Designing a minibinder for the POLDIP3 RRM domain

The target is the RRM domain of human polymerase delta-interacting protein 3 (POLDIP3): TKMTVNNLHPRVTEEDIVELFCVCGALKRARLVHPGVAEVVFVKKDDAITAYKKYNNRCLDGQPMKCNLHMN

The starting design is a 76-residue minibinder: GGSPEEDKEVEELVRLIEENSHEEQEKRVEIYLNMVKKLKSPAAKIYAIRMLRHMMVEGALSMTVALRLVKAIKAQ

Predicted structure:
Amino acid sequence: TKMTVNNLHPRVTEEDIVELFCVCGALKRARLVHPGVAEVVFVKKDDAITAYKKYNNRCLDGQPMKCNLHMN
Amino acid sequence: GGSPEEDKEVEELVRLIEENSHEEQEKRVEIYLNMVKKLKSPAAKIYAIRMLRHMMVEGALSMTVALRLVKAIKAQ
Repeated sequence: TKMTVNNLHPRVTEEDIVELFCVCGALKRARLVHPGVAEVVFVKKDDAITAYKKYNNRCLDGQPMKCNLHMN
Repeated sequence: GGSPEEDKEVEELVRLIEENSHEEQEKRVEIYLNMVKKLKSPAAKIYAIRMLRHMMVEGALSMTVALRLVKAIKAQ
């Protein structure tokens, strides 16, 4: 299960993304696709769902994160 | 479990966060950062990181503030 995170302030780093999402569960992958957009892949699908519910629309550096789950 | 000094550090951090939860974000960052910089023991640092992460996930502390504090602890 892949999550994309949009509407990130340009100063948000890949390390910030790892720190935020590793709290929700073990990560297979976390990276900035380009400034303002991150890709996060959890080891477990349930952790991705939890992260989506807790973080979608939450403010980071003054603007809400826009999360989307891509289930396959 | 930690030593009495480690337990006191953790208790003081918890109390500081609760006492200042109503303050503006910028002031809260300064207060918490000063306390985090004074943490001496590895056990207190680990506990502080876990607690900050928990507060961030539950919405008790803003993501921006929590991230800065965790990064400050890790940088020590």

The site on the target has a hydrophobic patch made of Leu20, Val23, Tyr55, Leu60 and Met65. Around it lie the acidic Asp16, Glu19 and Asp61 and the basic Lys54 and Arg58. The binder meets this surface with its third helix, through Arg53, Met56, Val57 and Glu58, and its fourth, through Met63, Thr64, Leu67, Val70, Lys71 and Lys74.

Each design applies swaps to the best design so far, and swapped residues are always the binder's. All structures and changes in binding described here are computed, not measured.

The first design, K71Y+K74Y, replaces two lysines on the fourth helix. Lys71 forms a salt bridge with the target's Asp16, and Lys74 forms one with its Glu19. Computed binding goes down sharply, and the binder can no longer be placed reliably. Tyrosine is bulky and neutral, so it probably cannot stand in for positive charge along this acidic edge.

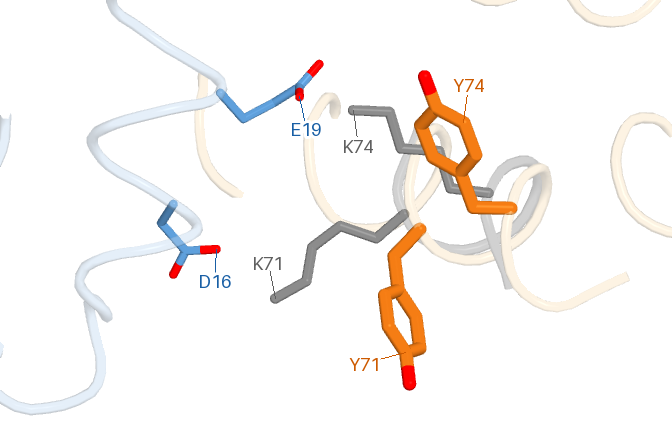
K71Y+K74Y laid onto the earlier pose, with old side chains in gray, new ones in orange and the target's Asp16 and Glu19 in blue. In every panel, a dashed line is a polar contact in that particular model; the text goes by what most predictions agree on, which may be fewer bonds.

V57T+L67P involves both contact helices. Val57 rests against the target's Val23, Lys54 and Tyr55, while Leu67 lies across its Asp16, Glu19 and Leu20. The result is a large predicted loss, with no dependable pose. Proline lacks the backbone NH that a helix needs and may distort the fourth helix, though putting threonine's hydroxyl in a nonpolar contact could also contribute.

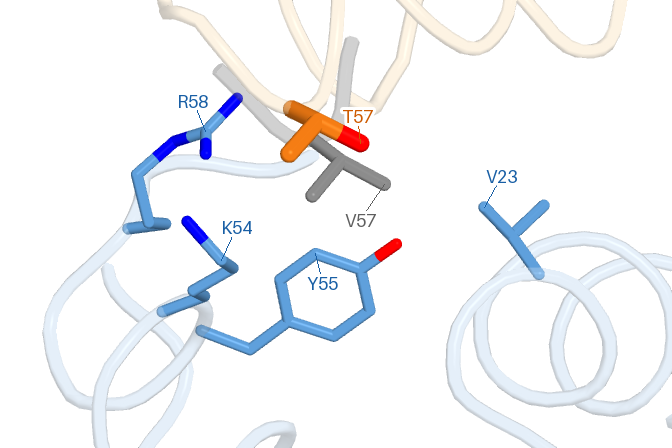
V57T overlaid on the earlier pose, beside target Val23, Lys54, Tyr55 and Arg58.

E58I+M63E moves a negative charge. The binder's Glu58 pairs with target Lys54, and its Met63 nestles among target Leu20, Tyr55, Arg58 and Met65. Predicted affinity is lower, and the binding geometry is uncertain. Either swap could be responsible, since one removes a salt bridge and the other brings a carboxylate to a largely hydrophobic spot.

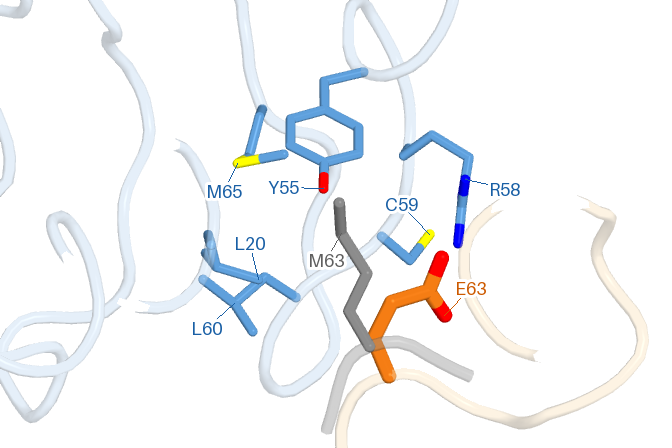
M63E overlaid on the earlier pose, among target Leu20, Tyr55, Arg58 and Met65.

M56A+V57L changes neighbors on the third helix. Met56 touches target Leu20, Val57 sits by target Val23, and both make backbone hydrogen bonds with target Arg58. Computed binding goes down. Ala56 keeps its hydrogen bond but loses the packing, while Leu57 does the reverse. The binder's Thr64 also drops a hydrogen bond to target Asp61, suggesting a generally looser fit.

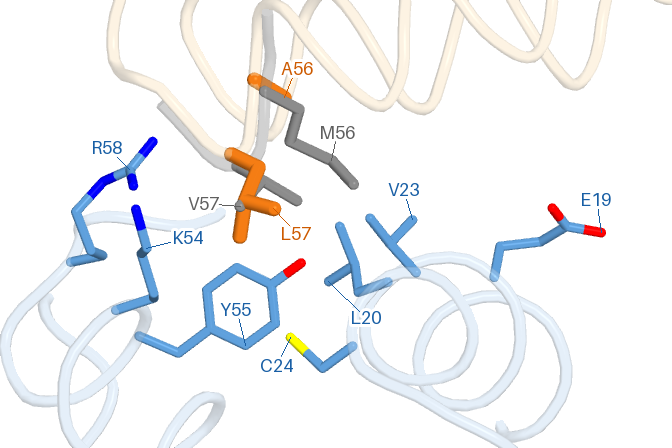
M56A+V57L with target Leu20, Val23, Lys54, Tyr55 and Arg58.

G59E+L67M replaces a loop glycine that only grazes target Arg58, along with the leucine covering target Asp16, Glu19 and Leu20. This gives a predicted loss. Glu59 now leans on Arg58, and the binder's Met63 reaches target Leu60. However, Met67 misses Glu19 and the binder's Val57 leaves target Tyr55, which may outweigh the added contacts.

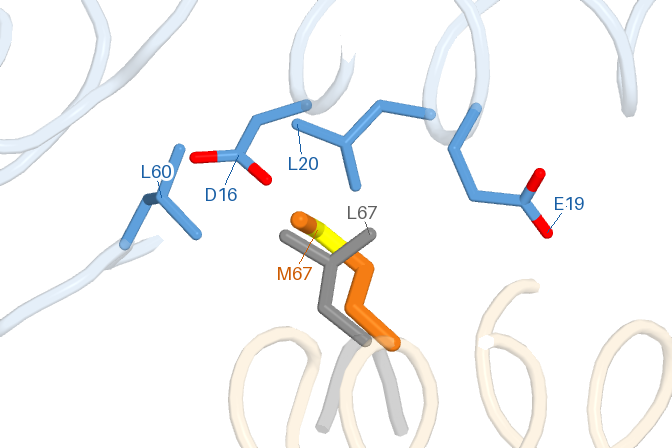
L67M beside target Asp16, Glu19, Leu20 and Leu60.

L67R+V70I changes that same leucine and Val70, which touches target Glu19 one helical turn later. Computed binding goes up sharply, making this the best design so far, and both swaps carry forward. Arg67 forms salt bridges with target Asp16 and Asp61, although it comes near the like charge of target Arg11. Ile70 stays against Glu19, and the binder's Leu61 gains a backbone hydrogen bond to target Arg58 as its Thr64 loses a bond to Asp61. The gain could come from the charge pairing, the larger isoleucine or both.

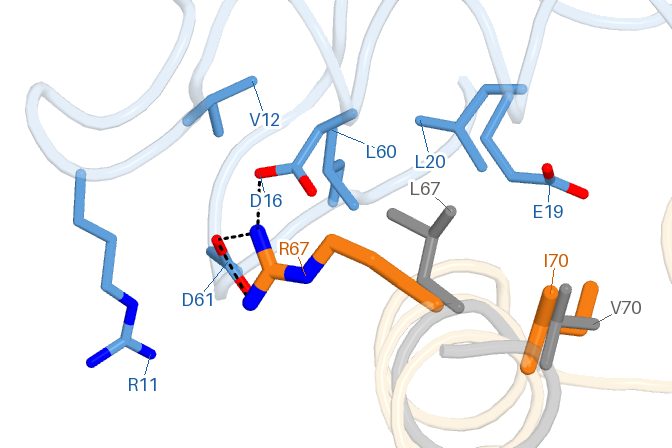
L67R+V70I with target Arg11, Asp16, Glu19, Leu20 and Asp61.

R53P+V57E alters the third helix, where Arg53 pairs with target Glu19 and touches target Val23, and Val57 contacts the target's Val23 and Lys54. Predicted affinity is much lower, and no trustworthy pose emerges. Proline removes a salt bridge and probably strains the helix, while glutamate seems a poor neighbor for Val23.

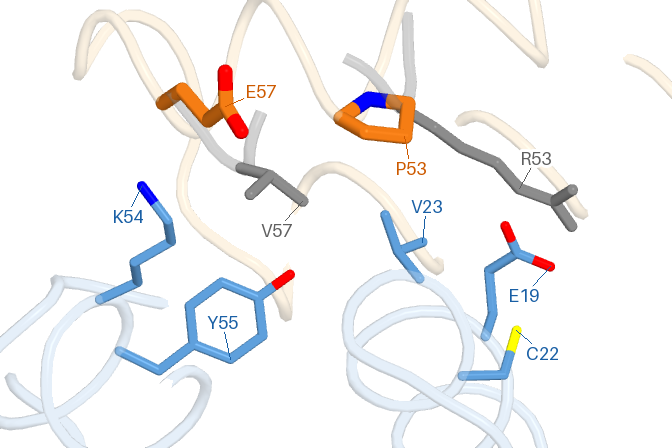
R53P+V57E overlaid on the earlier pose, near target Glu19, Val23, Lys54 and Tyr55.

R53I+M63Y replaces the arginine paired with target Glu19 and the methionine in the hydrophobic patch. A large predicted loss follows, leaving the binder's placement in doubt. Isoleucine cannot make the salt bridge, and a rigid tyrosine ring may not fit where flexible methionine does.

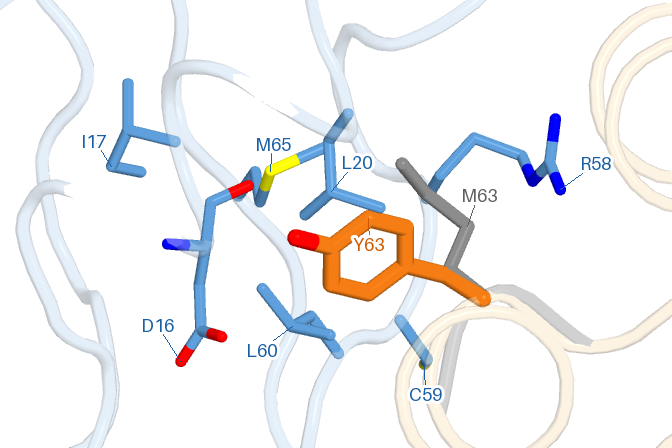
M63Y overlaid on the earlier pose, among target Leu20, Arg58, Leu60 and Met65.

V57T+I70V makes the valine beside target Val23 and Lys54 more polar and trims the isoleucine on target Glu19. Computed binding goes down. Thr57 still touches Val23 and makes a backbone hydrogen bond with Lys54, but Val70 has no lasting contact. Isoleucine's extra carbon may help it reach the target here, although the threonine could share the blame.

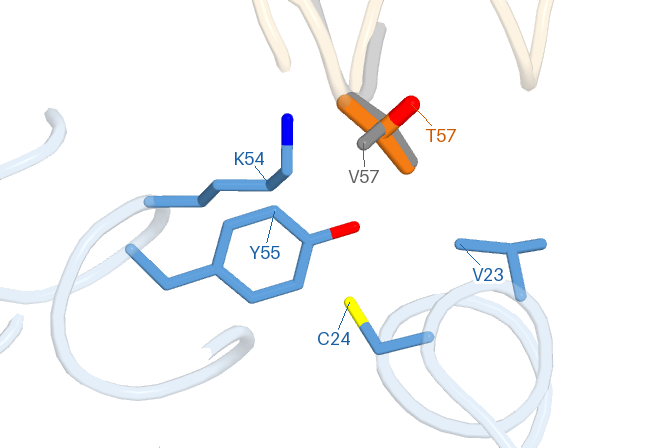
V57T beside target Val23, Cys24, Lys54 and Tyr55.

R53M+I70K changes two residues that meet target Glu19, one through charge and one through packing. The predicted loss is large, and the pose is too uncertain to read contacts from. A lysine at position 70 apparently cannot make up for losing both the arginine's salt bridge and the isoleucine's packing.

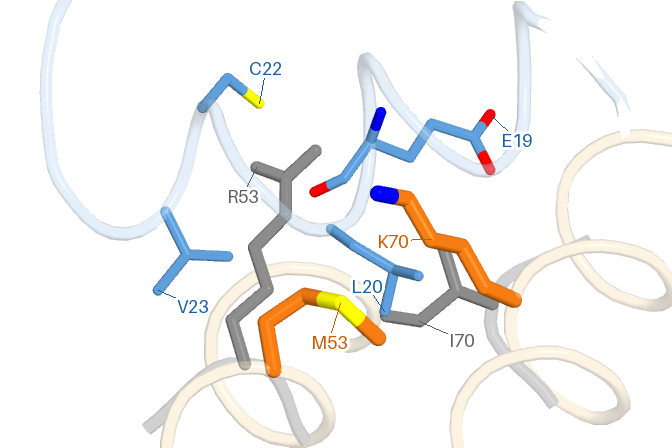
R53M+I70K with target Glu19, Leu20, Cys22 and Val23.

A48G+M63N swaps a third-helix alanine with no stable target contact, plus the methionine against target Leu20, Tyr55, Arg58 and Met65. Predicted affinity is far lower, with no reliable placement. Short, polar asparagine probably covers the patch poorly, and glycine may loosen the helix.

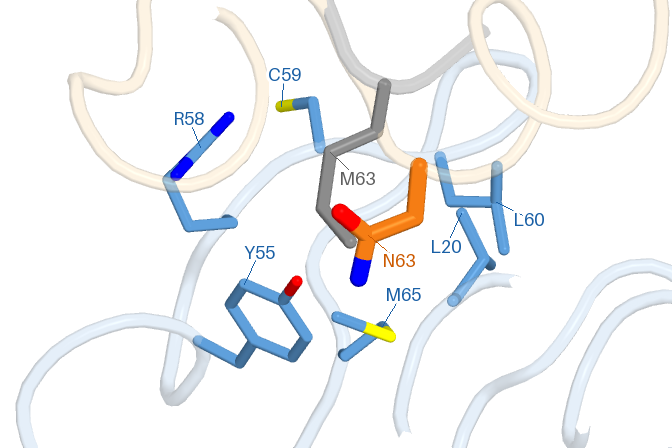
M63N overlaid on the earlier pose, among target Leu20, Tyr55, Arg58 and Met65.

M56A+R67L shortens Met56, now touching target Leu20 and Val23, and restores leucine in place of the arginine bridging target Asp16 and Asp61. Computed binding goes down steeply. Leu67 regains its original contacts, but Ala56 keeps only its backbone hydrogen bond, the pose shifts, and the binder's Leu61 loses its bond to target Arg58. Both designs containing M56A lose ground, which suggests that methionine helps seat the binder.

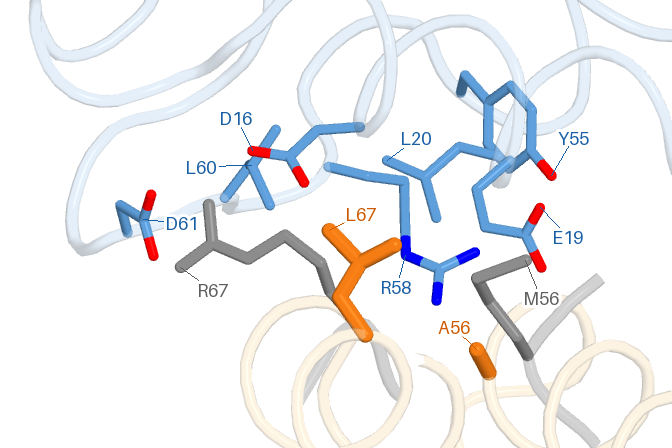
M56A+R67L with target Asp16, Glu19, Leu20, Arg58 and Asp61.

I31E+R67L replaces the same bridging arginine, together with Ile31, a second-helix residue with no regular target contact. This brings a predicted gain, and both swaps join the best design so far. Leu67 again covers target Asp16, Glu19 and Leu20, while Glu31 stays off the interface. Regaining that packing and avoiding target Arg11 may compensate for the lost salt bridges, but contacts cannot explain any part Glu31 plays. The result also points toward M56A as the likelier problem in the previous design.

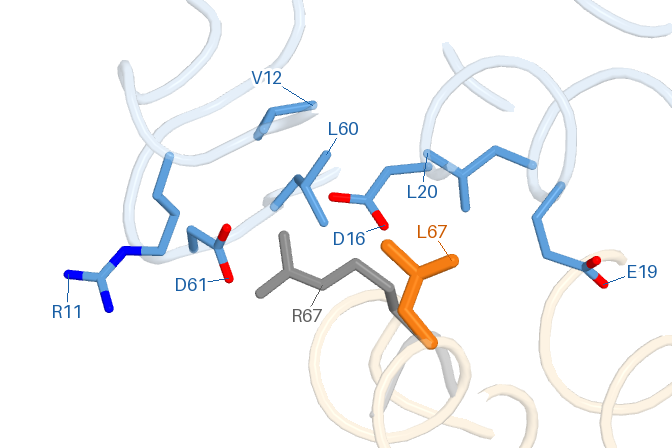
R67L beside target Arg11, Asp16, Glu19, Leu20 and Asp61.

R53V+E58D shortens two salt-bridging residues, Arg53 facing target Glu19 and Glu58 facing target Lys54. Predicted affinity is lower. Asp58 keeps its bridge, but Val53 touches only target Val23, and the binder's Val57 comes away from target Val23 and Tyr55. The missing Glu19 bridge and the reduced packing are plausible causes.

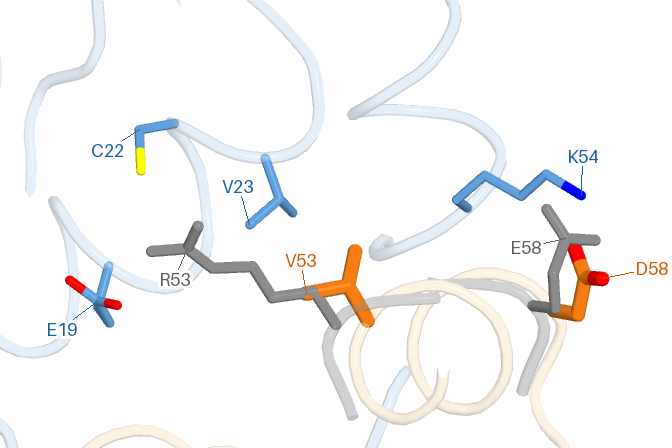
R53V+E58D with target Glu19, Cys22, Val23 and Lys54.

K27A+M63L changes a second-helix lysine that makes no persistent target contact and the methionine on the hydrophobic patch. Computed binding is essentially unchanged, so neither swap is kept. Leu63 holds on to target Leu20, Tyr55 and Arg58 and trades target Met65 for Leu60, while the binder's Val57 loses Tyr55. A nonpolar side chain of similar size seems to serve about as well.

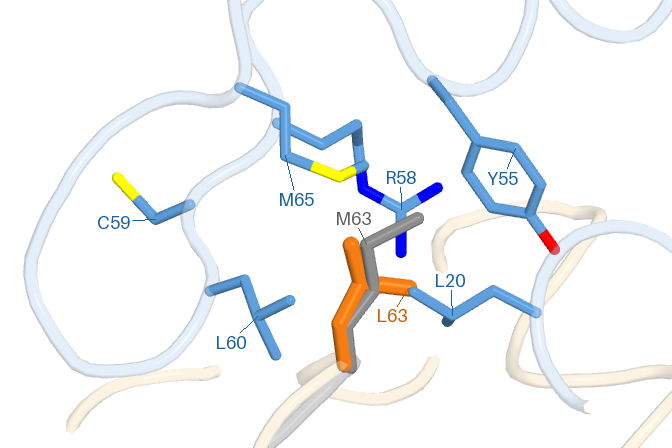
M63L among target Leu20, Tyr55, Arg58, Leu60 and Met65.

L61Y+K74Q replaces the loop leucine that has a backbone hydrogen bond with target Arg58 and the lysine paired with target Glu19. The outcome is a predicted loss. Tyr61 and Gln74 only brush those partners. Giving up both polar interactions probably costs more than the binder's Met63 gains by reaching target Leu60.

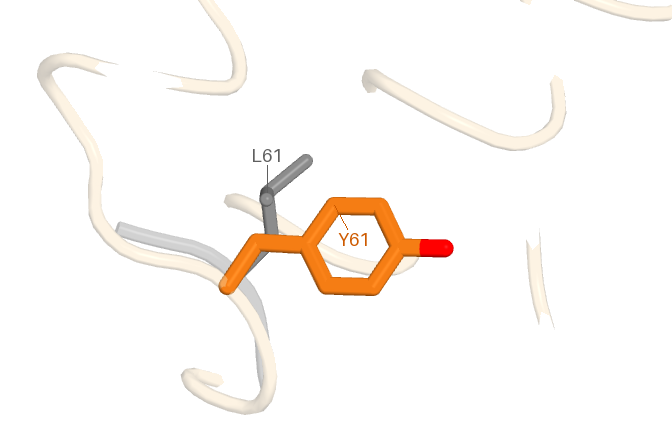
L61Y, with no target residue close enough to draw.

The best design overall is the one made by I31E+R67L: GGSPEEDKEVEELVRLIEENSHEEQEKRVEEYLNMVKKLKSPAAKIYAIRMLRHMMVEGALSMTVALRLIKAIKAQ

Because position 67 returns to leucine, it differs from the start only by I31E+V70I. Its predicted affinity is much higher and its interface is modelled with confidence, though neither swap is tested alone.

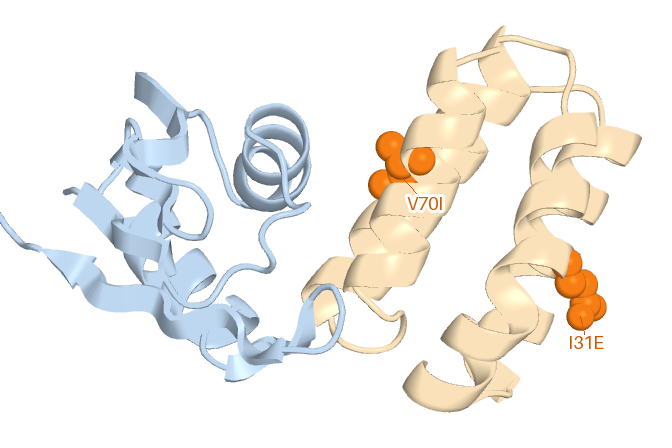
The final complex, with the target in pale blue, the binder in pale orange and the I31E+V70I side chains as orange spheres.

Since the swaps come in pairs, the lessons for single positions are inferences. The predictions favor a nonpolar center over the target's Leu20, Val23 and Tyr55, supplied by the binder's Met56, Val57 and either methionine or leucine at 63. Beside it, they favor isoleucine at 70 and leucine at 67, where arginine also appears workable. Around the rim they favor complementary charges: Arg53 and Lys74 for target Glu19, Lys71 for target Asp16, and an acidic residue at 58 for target Lys54. Backbone hydrogen bonds from binder positions 56 and 61 to target Arg58, and a hydrogen bond from Thr64 to the backbone of target Asp61, complete the modelled interface.

The predictions argue against removing the positive charges that face the acidic edge, shrinking the binder's Met56, putting polar side chains at 57 or 63 or a bulky ring at 63, and placing proline in either contact helix.